# Minibinder designs against a STAS domain-containing protein

The target is a STAS domain-containing protein from Bacillaceae.

Target sequence: MFVGGSFTPIDVQNFVKDYQKIVASVDVSSYQLIIDCTKMDLLTQDMVPSLENFYRMYKESGFEKVIFTIKENAILKMQLSRLARNTGLTNTEVVNV

Starting binder sequence: NPSPAAAAGPDLAMFFYMAAEQARRRLEREGRRVRRAYPSLEARRDRDGRRPVLEVRAIKEVE

Every structure and every effect on binding described here comes from computation, not from an experiment.

## Design 1

What does A to I at position 19 of the binder's helix do?

Result: The mutation is predicted to be beneficial, and this variant becomes the working design. Alanine touches only target M40, whereas isoleucine also reaches C37 and K39. The larger hydrophobic side chain probably fills space that a methyl group leaves empty.

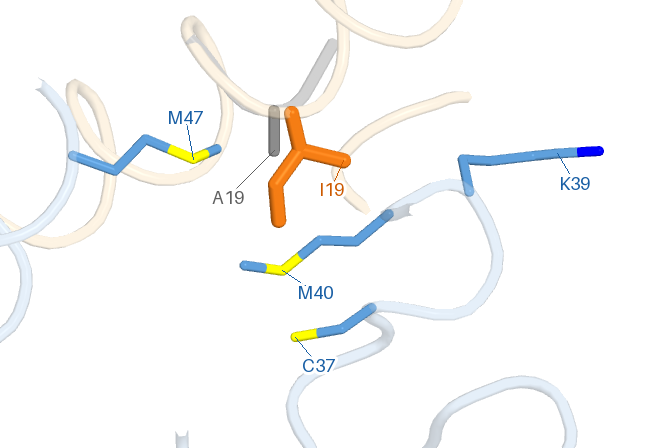
A to I at position 19, with the old side chain gray, the new one orange and target C37, K39, M40 and M47 blue. Each close-up shows one of several predicted models, with close polar atoms joined by dashes; the discussion ignores those that don't recur across predictions.

## Design 2

How does the helix respond to A to M at position 6 and A to L at position 13?

Result: Predicted binding is about the same, so neither is kept. M6 reaches target A24 but loses a backbone hydrogen bond to Q20. L13 adds target F7 and V12 to its F15 contact, while neighboring binder residues lose contacts. Gains and losses may cancel.

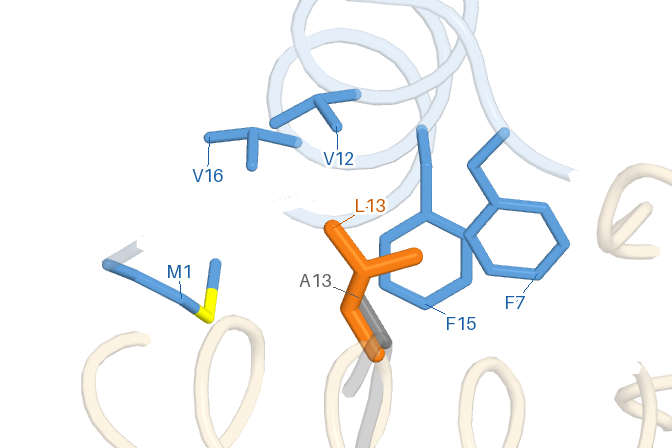
A to L at position 13, near target F7, V12 and F15.

## Design 3

What follows from F to D at position 16 in the helix?

Result: This design is expected to be a far weaker binder and is discarded. Binder F16 lies against target F7, F15 and I35. The variant cannot be placed reliably on the target, plausibly because burying a carboxylate among these hydrophobic groups is costly.

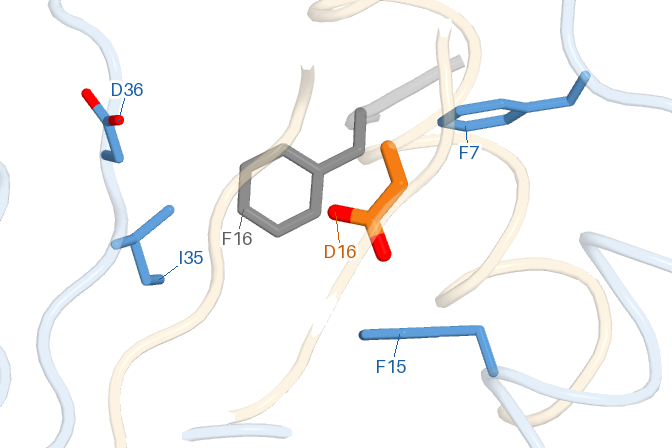
F to D at position 16, near target F7, F15, I35 and D36.

## Design 4

What about Q to Y at position 22 with L to R at position 54?

Result: The pair is predicted to be severely deleterious and is dropped. Helix residue Q22 hydrogen-bonds to the backbone of target D41 and L42, while L54, on the second strand, nestles against target Y19, I22, L33 and F63. The variant yields no dependable complex. A charge in that hydrophobic pocket is a likely cause, though tyrosine may contribute.

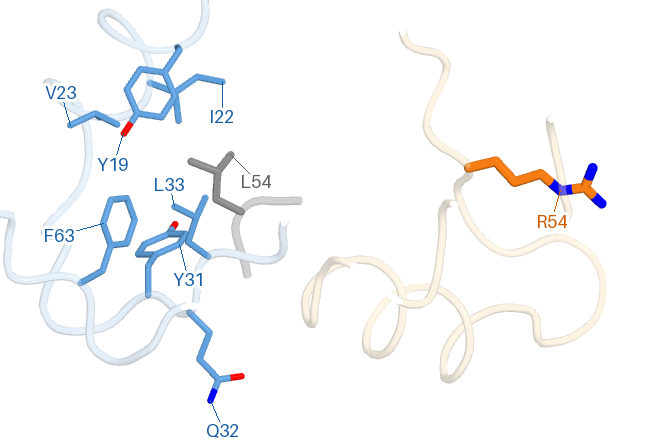
L to R at position 54, overlaid on the earlier design's pose, near target Y19, I22, L33 and F63.

## Design 5

How do A to R at position 13 and A to S at position 58 fare?

Result: Predicted binding is far weaker, and both alanines stay. A13 rests on target F15, whereas A58, on the second strand, only grazes target F7 and D36. The new placement is uncertain. Since leucine is tolerated at position 13, arginine's charge or length is the main suspect, although it is not tested alone.

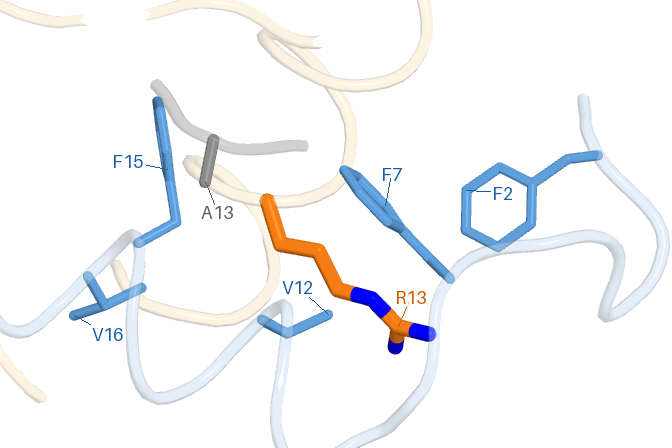
A to R at position 13, near target F7, V12 and F15.

## Design 6

What is the effect of L to V at position 41 with K to I at position 60?

Result: This is expected to be a much stronger binder and becomes the working design. On the first strand, V41 retains leucine's contacts with target F15, D18, Y19 and I22. On the second, K60 has no consistent partner, but I60 meets target K39 in place of binder I59. Both new residues are β-branched, which suits strands, and removing lysine may ease repulsion from target K39. Neither mutation can be credited alone.

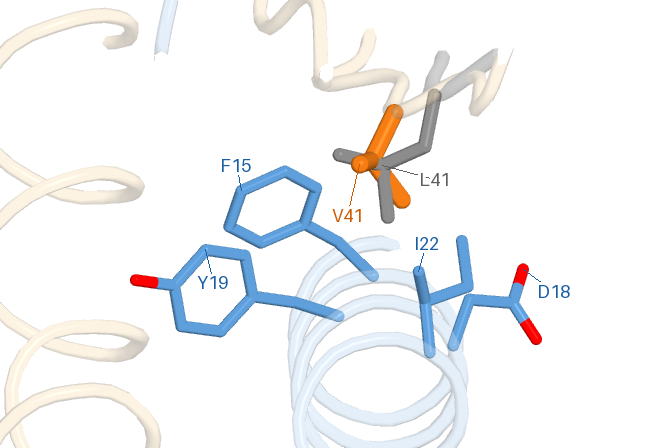
L to V at position 41, near target F15, D18, Y19 and I22.

## Design 7

What happens with E to V at position 21 and Q to M at position 22?

Result: These helix mutations are predicted to be neutral and are not retained. Position 21 exchanges a hydrogen bond to the backbone of target M1 for contact with F2. Position 22 gives up hydrogen bonds to target D41 and L42, keeps M47 and adds M40. Nonpolar contact seems to offset the lost bonds.

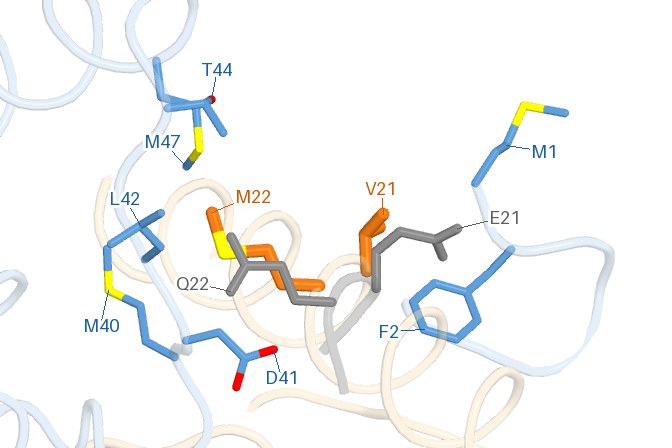
E to V at position 21 and Q to M at position 22, near target M1, F2, M40, D41 and M47.

## Design 8

How does M to I at position 18 combine with P to A at position 39?

Result: Predicted binding hardly changes, and the working design stands. In the helix, I18 keeps target M47 and adds L51. On the first strand, A39 loses target D11 but holds F7 and F15, so a small side chain appears sufficient there.

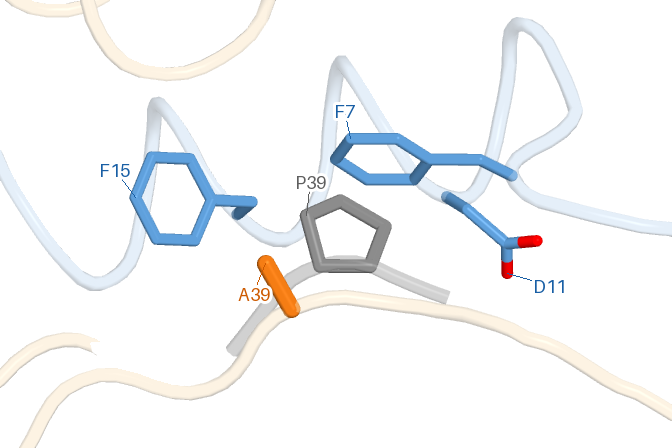
P to A at position 39, near target F7, D11 and F15.

## Design 9

What do R to A at position 24 and R to K at position 26 do in the helix?

Result: The pair is predicted to be neutral, so the arginines remain. A24 loses target M1 but still touches F2. K26 loses the hydrogen bond to the backbone of target K39 but preserves the salt bridge to D41, suggesting that either positive residue serves.

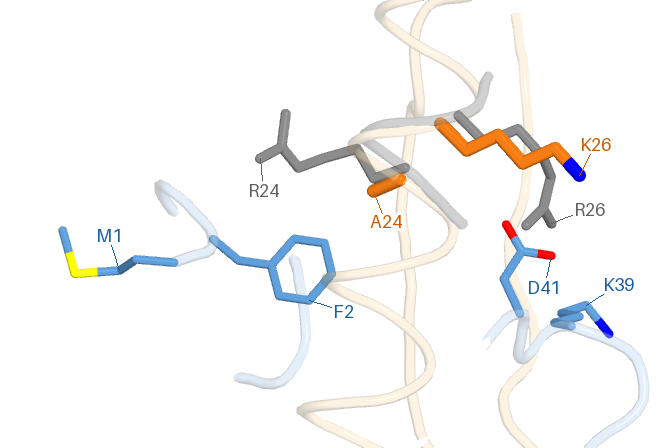
R to A at position 24 and R to K at position 26, near target M1, F2, K39 and D41.

## Design 10

What if the helix carries M to S at position 14 and A to W at position 20?

Result: The design is expected to bind about equally well and is not adopted. S14 nearly loses contact with target S50. W20 stays on target F7 and swaps F2 for S6. Salt bridges from binder R51 and R57 also disappear, perhaps offsetting any benefit from the large ring.

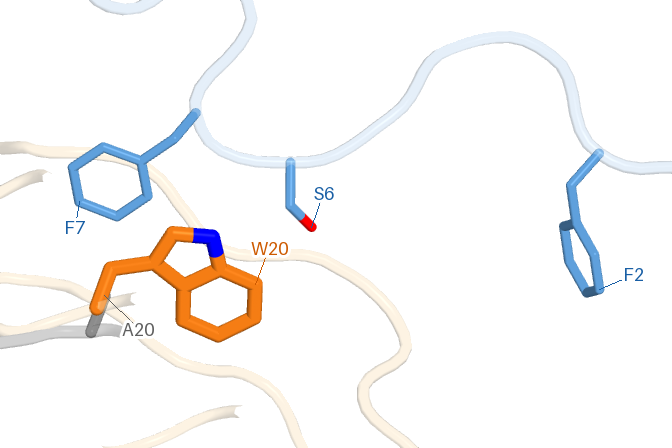
A to W at position 20, near target F2, S6 and F7.

## Design 11

How does A to N at position 37 on the first strand fare?

Result: Predicted binding is essentially unchanged, and alanine stays. Asparagine loses contact with target F2, but its backbone still hydrogen-bonds to target S6 and F7. This position probably works mainly through its backbone.

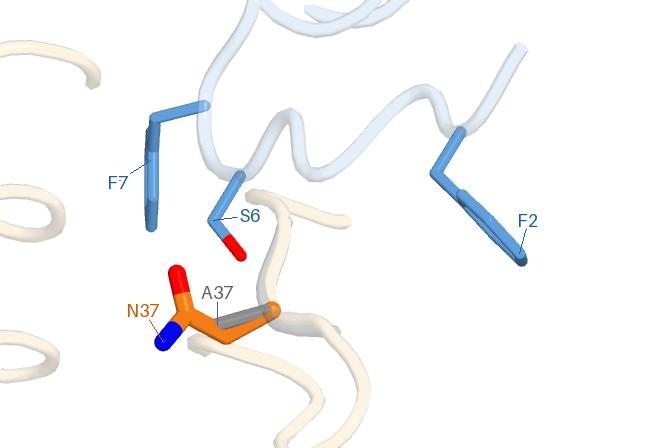
A to N at position 37, near target F2, S6 and F7.

## Design 12

What comes of F to N at position 15 with L to S at position 54?

Result: The mutations are predicted to be strongly deleterious and are rejected. Binder F15 sits against target I35, C37, M40 and L51, and L54 fills the pocket by target Y19 and F63. No trustworthy complex emerges with the replacements. Smaller polar groups presumably leave these hydrophobic surfaces poorly covered, though each mutation's share is unknown.

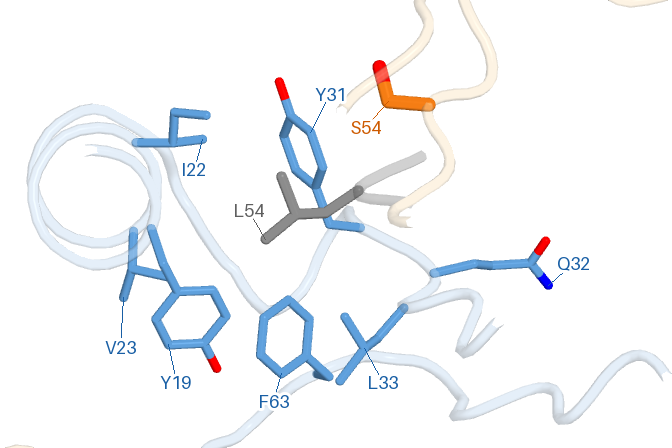
L to S at position 54, overlaid on the earlier design's pose, near target Y19, I22, L33 and F63.

## Design 13

What about D to Y at position 11 and M to F at position 18?

Result: Predicted binding is stronger, and both mutations join the working design. Position 11 shifts from target N53 to F54 and M57, and position 18 from target M47 to S50, L51 and F54. The rings plausibly cover this largely hydrophobic target helix better, but their contributions cannot be separated.

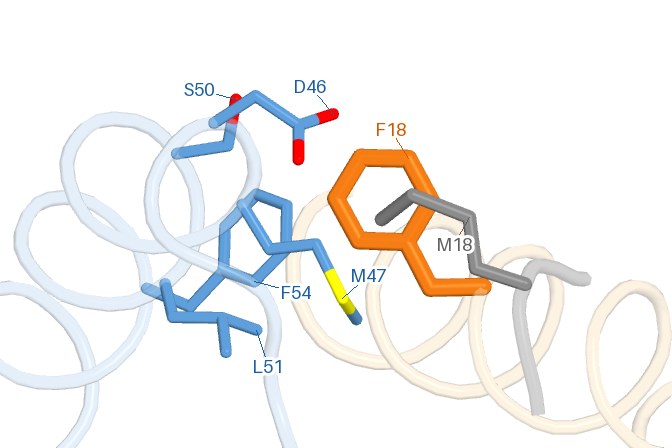
M to F at position 18, near target M47, S50, L51 and F54.

## Design 14

How do F to L at position 16 and V to A at position 56 affect binding?

Result: Together they are predicted to be neutral and are left out. L16 keeps target F7 and trades I35 and D36 for F15. Set beside the aspartate of design 3, this suggests hydrophobicity matters more here than a ring. A56 loses target F15 but maintains the second strand's backbone pairing with I34 and D36.

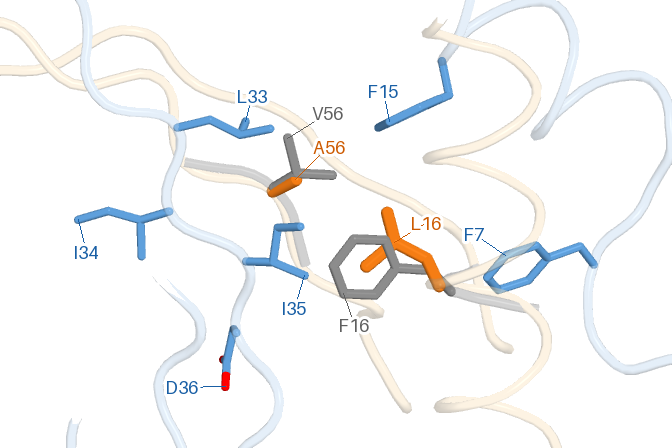
F to L at position 16 and V to A at position 56, near target F7, F15, I34, I35 and D36.

## Design 15

What follows from R to W at position 33 with Y to M at position 38?

Result: A comparable binder is expected, so the working design is unchanged. Loop residue R33 only brushes target V3, and tryptophan finds no lasting partner. On the first strand, M38 touches target D11 as tyrosine does. Binder A37 loses its hydrogen bonds to target S6 and F7, with no evident net cost.

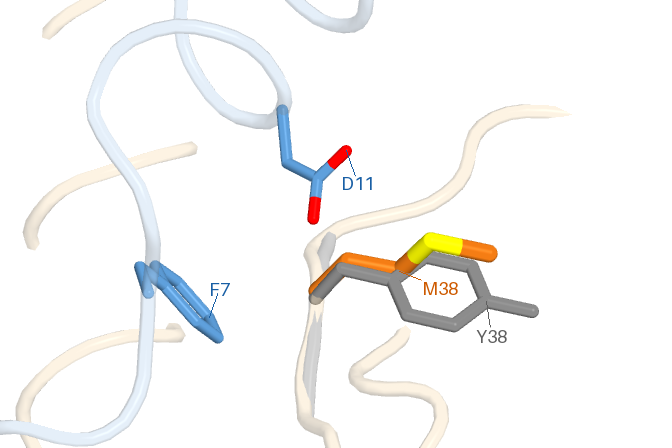
Y to M at position 38, near target F7 and D11.

## Design 16

What happens with P to Y at position 10 and P to R at position 52?

Result: Predicted binding is weaker, and the prolines are kept. Helix position 10 still touches target V16, and strand position 52 still meets target Y31 and pairs with Q32. These contacts do not explain the decline. The start of the binder's helix changes partners, so proline's rigidity may matter.

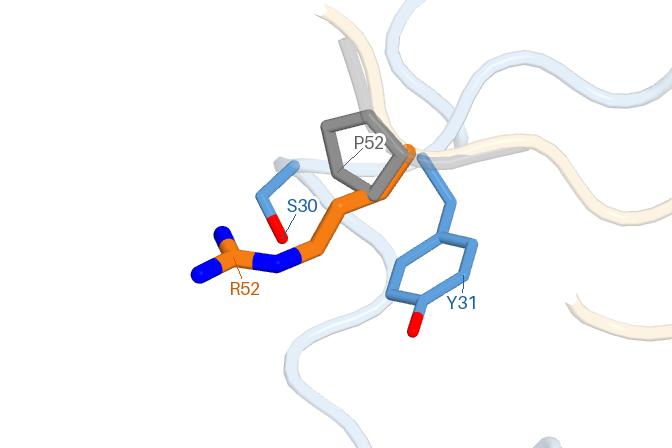
P to R at position 52, near target S30 and Y31.

## Design 17

What does P to M at position 39 do?

Result: The mutation is predicted to be deleterious and is not kept. Methionine retains target F7 and F15 and adds V12, while contacts along the binder's helix rearrange. Given that alanine is tolerated in design 8, the longer side chain may crowd this site.

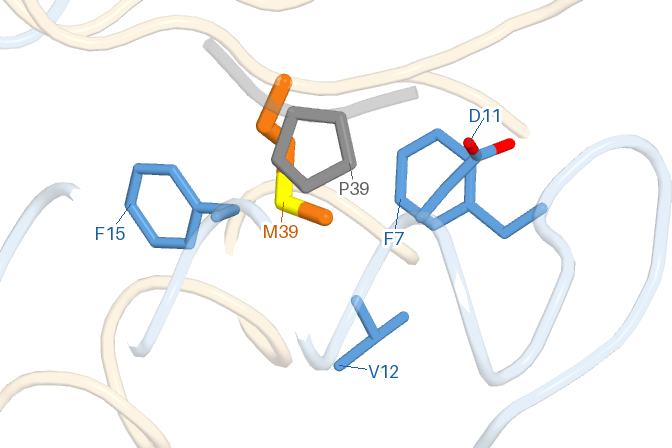
P to M at position 39, near target F7, D11, V12 and F15.

## What this target wants from a binder

Design 13 is the best overall and is expected to be a far stronger binder than the start. It carries the new residues Y11, F18, I19, V41 and I60.

Its sequence: NPSPAAAAGPYLAMFFYFIAEQARRRLEREGRRVRRAYPSVEARRDRDGRRPVLEVRAIIEVE

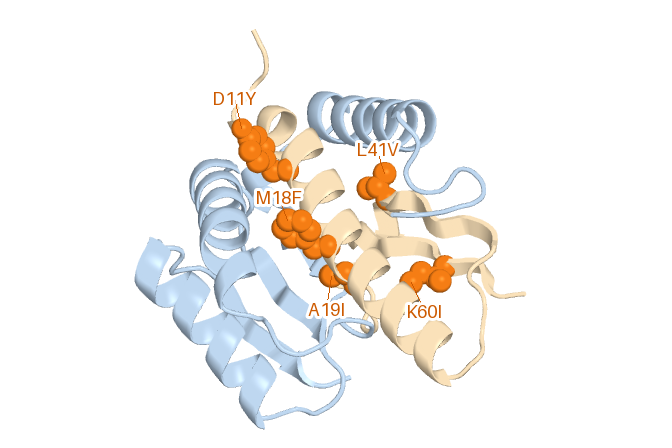
The final complex, with the target pale blue, the binder pale orange and side chains that differ from the start as orange spheres.

The predictions favor a binder helix with a broad hydrophobic face: F15 against target I35, C37 and M40, phenylalanine or leucine at position 16, isoleucine at 19, and aromatic rings together at 11 and 18 around target F54. At the edge, arginine or lysine at binder position 26 pairs with target D41.

On the strands, they favor V41 together with I60, a compact residue at 39, and leucine at 54 against target Y19, I22 and F63. Binder positions 52, 54 and 56 pair backbone to backbone with target Q32, I34 and D36.

They disfavor aspartate at binder position 16 and methionine at 39. On the less certain evidence of paired mutations, they also disfavor arginine at 13, polar replacements at 15 and 54, and replacing the prolines at 10 and 52 together.